The target was a bacterial protein with an ArsR-type helix-turn-helix domain, and the binder was a nanobody, numbered here sequentially along its chain. Every structure and binding effect described here was computed rather than measured, and may be mistaken.

The target sequence: MSDNKPTMNCDECPHDNCNRKVAKTEVSDDVLYDLAEVFKVFGDSTRIRIISALMDGEMCVYHLSEKLNMGQSAISHQLRILRSAGLVRPRKEGKESYYSLDDEHVEEIFGAGLAHVLHKGGMLDV

The starting nanobody: QVQLQESGGGLVQAGGSLRLSCAASGTSIEIYNWGWYRQAPGKQREWVAGINVLGSTNYADFVKGRFTISRDNAKNTVFLQMNSLKPEDTAVYYCNRALARNRRPLGPWGKGTQVTVSS

Computed backbone of the complex, before any changes:
């Protein structure tokens, strides 16, 4: 049985990270896992369309259904997924439930992602 | 740290026009929603106009059809074109980042720019 893998030779590496003096972070692997789950929820075209619509303010299921030309049950399903991930929150007013983006961080993630996609400078395929 | 510099105000006759500028530093304007707000003496600051990250605009009823919010991401600047000005538009005007949910300004505030409309 041969389990020998080549090890990285830090004496031949010209980069400072071979120094192994990387600043410690307080972010555990569990937090990184949760972060990945949040981005998986963002990474859906239907859910991105809902988030985009909510950048204009809160909306009920009916209004989202009309704006996105989607069935109300499909919208409700997606809102439940978004709510479970902490990306939207409901507000009750009488018999109506209105949804909005949960906080400023959700708006910042969307805005930064959109800016990145719209920015077309300098990238090369390797 | 975010710093906001409003400019372009002044004294103008009723029916006139002004273009306000909001130069931002310490942040990129393109990743946030932005709003213009105004405060007349003795009154609370009130929302006037907004632009979201997608470029969609909306306006308070009292300025609709007369004002136009815009932005230039390359200059990191938000604008307010004010046409058909009325004496009741007299106020100090401020810009800020704004929440989509309720247009709440995120701060900090700049010094604002005074607009005075004479009859």
């Amino acid at each position: 049985m041969s389990d020998n893998k080549p090890t990285m030779n830090c004496d031949e590496c010209p980069h400072d990270n071979c120094n192994r003096k990387v600043a410690k972070t307080e972010v555990s692997d569990d937090v990184l896992y949760d972060l990945a789950e949040v981005f998986k929820v963002f990474g859906d075209s239907t859910r991105i369309r809902i988030i985009s619509a909510l950048m204009d303010g809160e909306m009920c299921v009916y209004h989202l259904s009309e704006k996105l030309n989607m069935g109300q049950s499909a919208i409700s399903h997606q809102l439940r997924i978004l709510r479970s991930a902490g990306l939207v929150r409901p507000r009750k007013e009488g018999k109506e439930s209105y949804y909005s983006l949960d906080d400023e961080h959700v708006e910042e993630i969307f805005g930064a992602g959109l800016a990145h996609v719209l920015h077309k400078g300098g990238m090369l395929d390797v | 740290q975010v710093q906001l510099q409003e400019s372009g105000g002044g004294l103008v006759q009723a029916g006139g026009s002004l273009r306000l500028s909001c130069a931002a530093s310490g942040t990129s304007i393109e990743i946030y929603n932005w709003g213009w707000y105004r405060q007349a003496p003795g009154k609370q600051r009130e929302w006037v106009a907004g632009i979201n990250v997608l470029g969609s605009t909306n306006y308070a009823d009292f300025v609709k059809g007369r004002f136009t919010i815009s932005r230039d991401n390359a200059k990191n600047t938000v604008f307010l074109q004010m046409n058909s000005l009325k004496p009741e538009d007299t106020a100090v005007y401020y810009c800020n980042r704004a929440l989509a949910r309720n247009r709440r300004p995120l701060g900090p505030w700049g010094k604002g720019t005074q607009v005075t409309v004479s009859s």

The site was mostly helical. On the target, M55, F110, G111, A112, L114 and A115 offered a nonpolar surface, accompanied by the acidic D56, E104, E107 and E108 and a strand bearing R89. Each trial made one change to the template, meaning the best design so far.

The first trial, L99S in CDR3, was predicted to be harmless. Leucine had rested against the target's E104, whereas serine only grazed E107. Elsewhere, the binder's N33 traded its hydrogen bond to the M55 backbone for one to E107, V53 reached G111, and R97 formed a salt bridge with E108. These shifts may have offset the lost packing. The starting design remained the template.

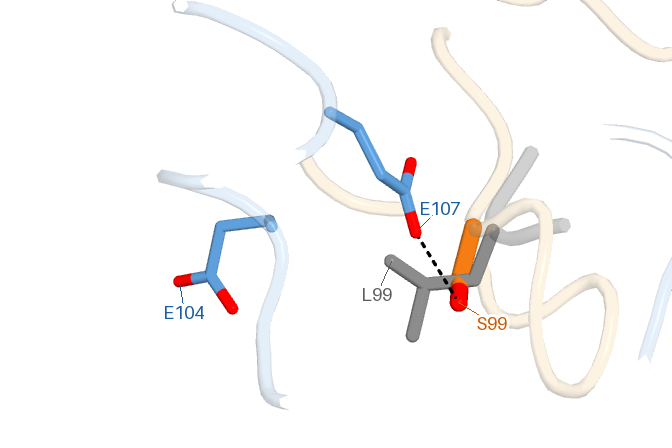
L99S near the target's E104 and E107, with the old side chain in gray, the new one in orange and target residues in blue. Only one of the repeated predictions is pictured each time, with dashes for its possible hydrogen bonds; only those that persist from model to model count as bonds in the text.

I31S, in CDR1, was predicted to be very harmful. Isoleucine had covered the target's G111 and A112, and with serine the nanobody could not be placed reliably. Such small helix residues leave a shallow surface that probably needs a bulky, nonpolar partner.

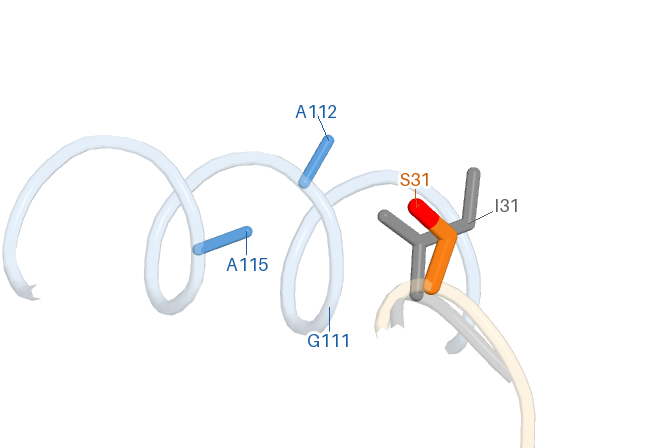
I31S laid onto the template's pose, beside the target's G111, A112 and A115.

For N33S, also in CDR1, the prediction was severe harm. Asparagine had hydrogen-bonded to the target's M55 backbone, and the variant had no dependable binding position. That bond had vanished without penalty under L99S, so serine may simply have been too short to reach either M55 or the alternative partner, E107.

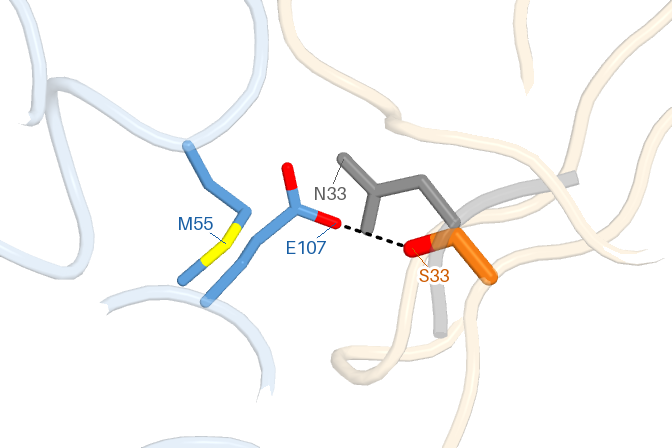
N33S with the target's M55 and E107.

A100H in CDR3 was expected to do great harm. Alanine had nestled against the target's M55 while its backbone hydrogen-bonded to E107. With histidine, the model found no convincing arrangement, plausibly because a ring could not fit where the backbone came so close.

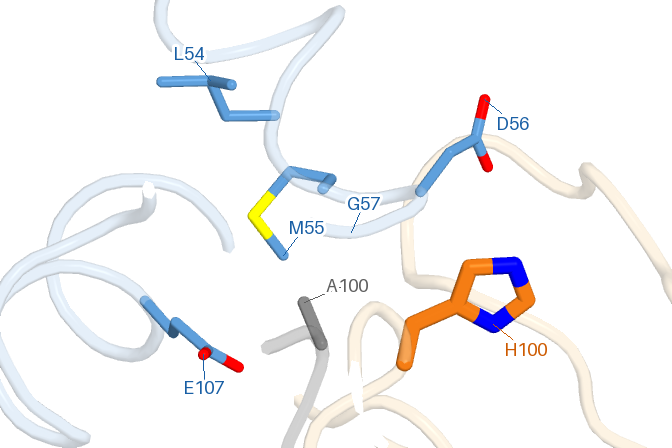
A100H laid onto the template's pose, among the target's L54, M55, D56, G57 and E107.

Next door, R101N was predicted to be harmful. Arginine had lain along the target's R89 and S100, despite sharing R89's positive charge. Asparagine removed that like-charge pairing but left the placement uncertain, suggesting that the long side chain's contacts outweighed any repulsion.

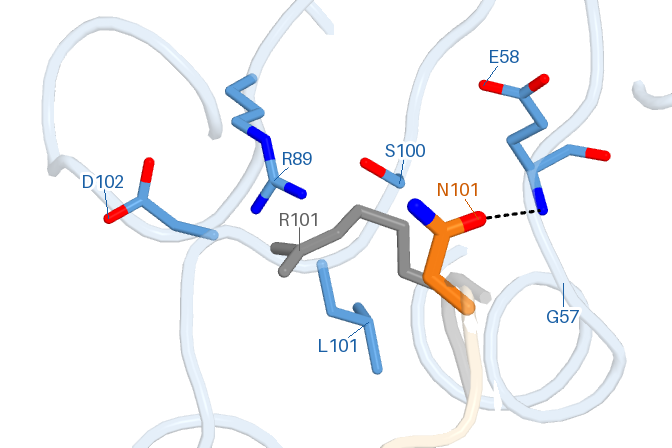
R101N with the target's G57, E58, R89, S100, L101 and D102.

In CDR2, V53N came out as very harmful in the prediction. Valine had sat against the target's M55 and F110, and asparagine gave no trustworthy complex. A polar amide was probably a poor match for these greasy side chains.

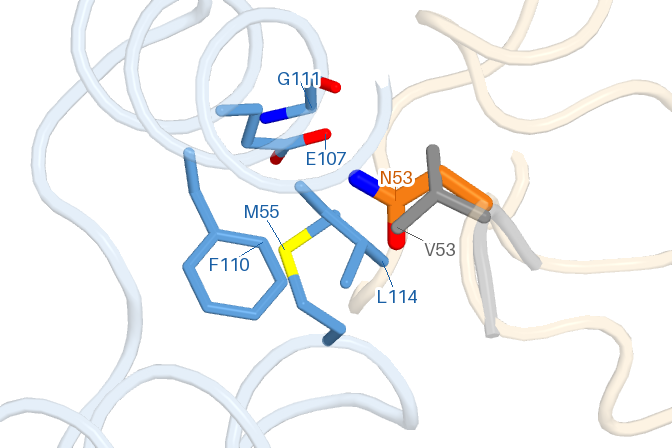
V53N laid onto the template's pose, facing the target's M55, E107, F110, G111 and L114.

V53D was predicted to be very harmful too. Valine's contacts with M55 and F110 again gave way to an unresolved placement. Burying a charge is costly, especially near the target's acidic E107, but since neutral asparagine also fared badly, the shared cause was probably the loss of nonpolar packing.

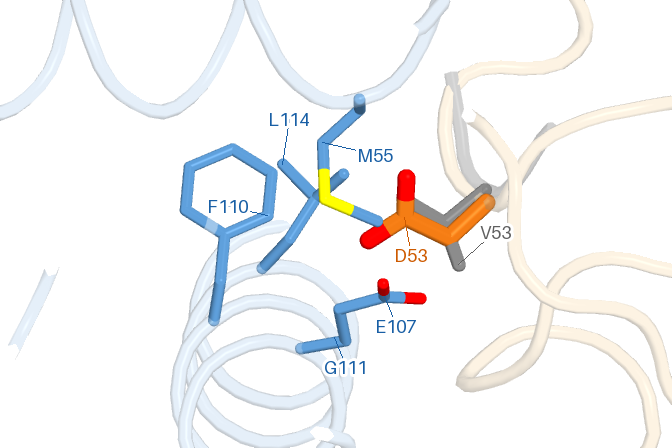
V53D laid onto the template's pose, facing the target's M55, E107, F110, G111 and L114.

Heavy harm was predicted for N52R in CDR2. Asparagine had hydrogen-bonded to the target's D56. Although arginine can pair with aspartate, this variant had no reliable fit, perhaps because its side chain was too long for the space.

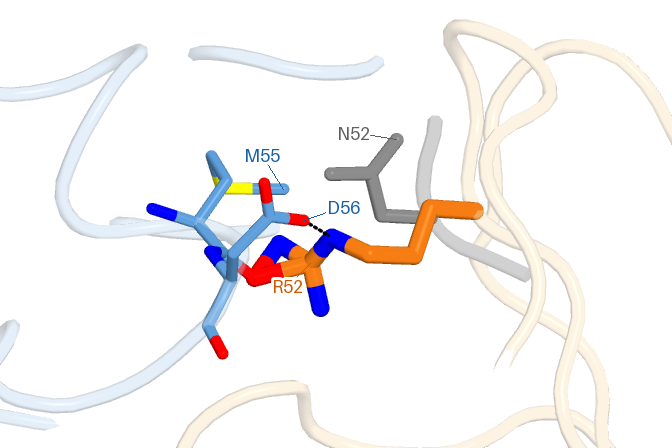
N52R beside the target's M55 and D56.

Back in CDR1, Y32E was predicted to be strongly harmful. Tyrosine had leaned on the target's E108, and with glutamate the model could not settle on a complex. Repulsion between the two acids was a likely reason.

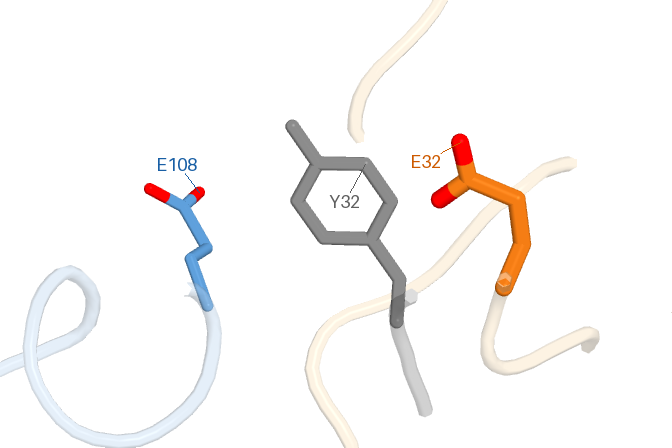
Y32E with the target's E108.

E30M, in the same loop, was predicted to be harmless. Glutamate had touched the target's A115, and methionine kept that contact while reaching L124. The extra nonpolar contact brought no clear benefit, so the starting design was still the template.

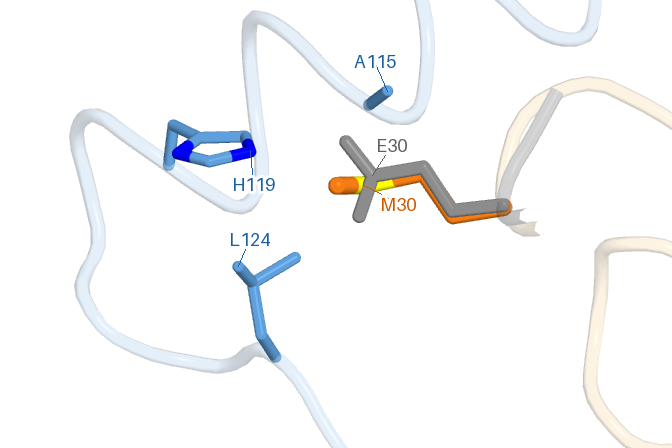
E30M near the target's A115, H119 and L124.

N102D in CDR3 was predicted to be helpful, and it was carried forward. Neither asparagine nor aspartate made lasting contact with the target, and the binder's N33 lost its bond to the M55 backbone. The contacts did not explain the gain.

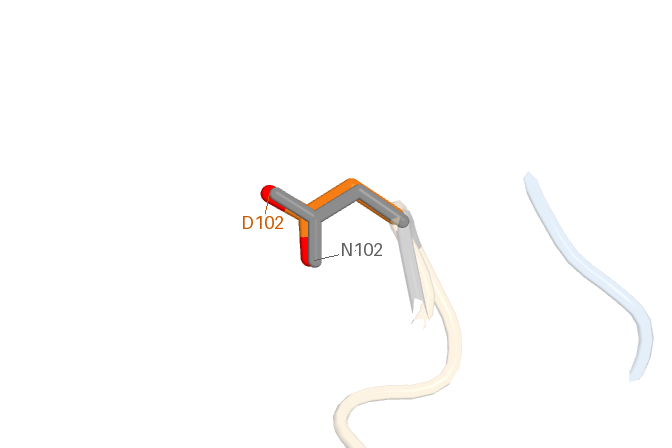
N102D, with no target residue close enough to be drawn.

Added to that template, S56H in CDR2 was also predicted to help. Serine had hydrogen-bonded to the target's D56, and histidine both formed such a bond and laid its ring against the aspartate. That added packing probably accounted for the gain. The template now carried S56H/N102D.

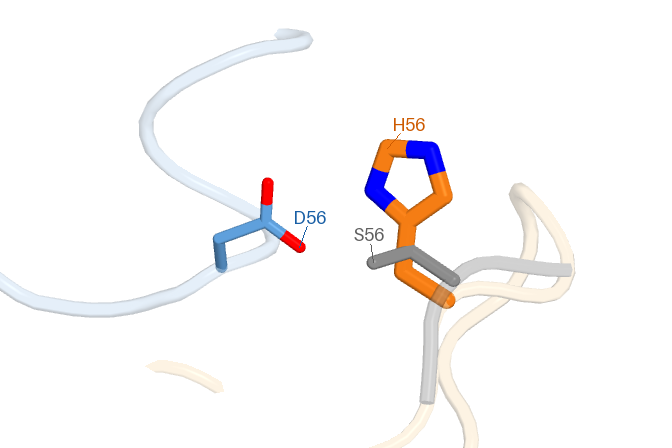
S56H beside the target's D56.

The prediction for E30Y was neutral. In this template, glutamate touched the target's A115 and H119 and hydrogen-bonded to the latter. Tyrosine kept A115 but exchanged H119 for L124 and V126, while the binder's R97 gained a salt bridge with E108. As with methionine, more nonpolar contact offered no clear advantage, and glutamate stayed.

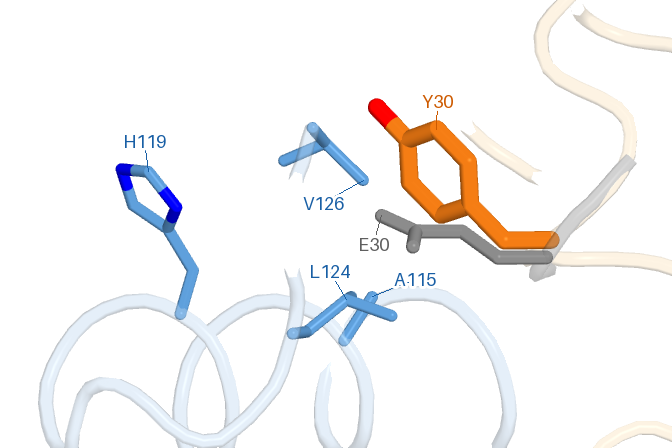
E30Y near the target's A115, H119, L124 and V126.

Y32F was predicted to be harmless and was not adopted. Phenylalanine rested against the target's E108 just as tyrosine had, suggesting that the tyrosine hydroxyl contributed little.

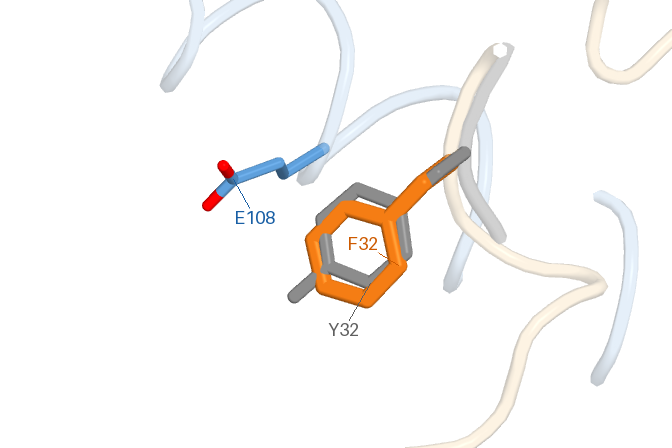
Y32F with the target's E108.

Y32S was predicted to be helpful and joined the template. Serine replaced the ring's packing against the target's E108 with a hydrogen bond, and the binder's R97 formed a salt bridge to the same glutamate. That bridge had also appeared under L99S and E30Y without a net gain, so the direct bond may have mattered more. Position 32 thus seemed to tolerate a ring, prefer a small hydrogen-bond donor and reject an acid.

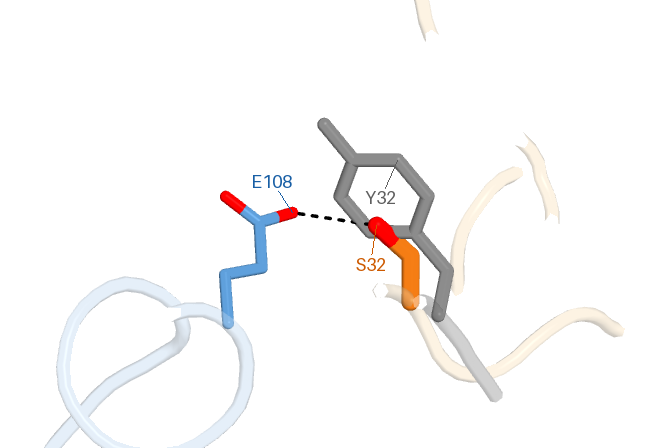
Y32S with the target's E108.

The best design overall carried Y32S/S56H/N102D. It was predicted to bind far better than the start, with a confidently modelled interface.

Its sequence: QVQLQESGGGLVQAGGSLRLSCAASGTSIEISNWGWYRQAPGKQREWVAGINVLGHTNYADFVKGRFTISRDNAKNTVFLQMNSLKPEDTAVYYCNRALARDRRPLGPWGKGTQVTVSS

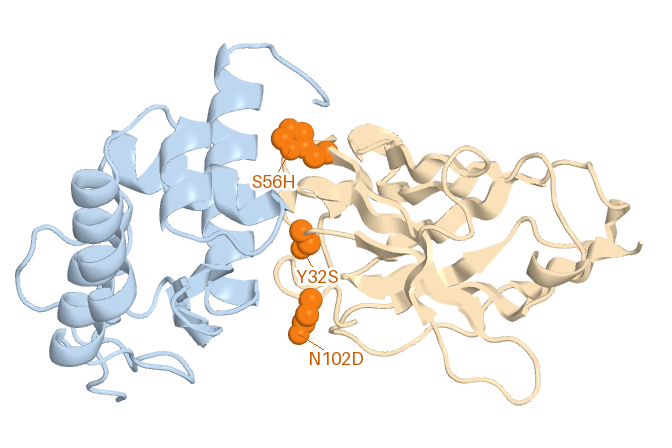
The final complex, with the target in pale blue, the binder in pale orange and side chains that differ from the start as orange spheres.

For this target, the predictions favored nonpolar side chains over the helical surface: the binder's I31 over G111 and A112, and V53 against M55 and F110. The binder's L54 shared that second patch, though it was never varied. Position 100 appeared to need a small residue, leaving its backbone within reach of the target's E107, and position 101 did better with a long arginine even beside R89.

Around that core, the predictions favored hydrogen-bond donors that fitted the target's acids: N52 and H56 for D56, N33 for E107, and S32 with R97 for E108. Aspartate was preferred at binder position 102 for reasons unclear, while positions 30 and 99 tolerated the changes tried. The choices they disfavored were polar replacements at 31 or 53, bulk at 52 or 100, shorter side chains at 33 or 101, and a negative charge at 32, facing the target's E108.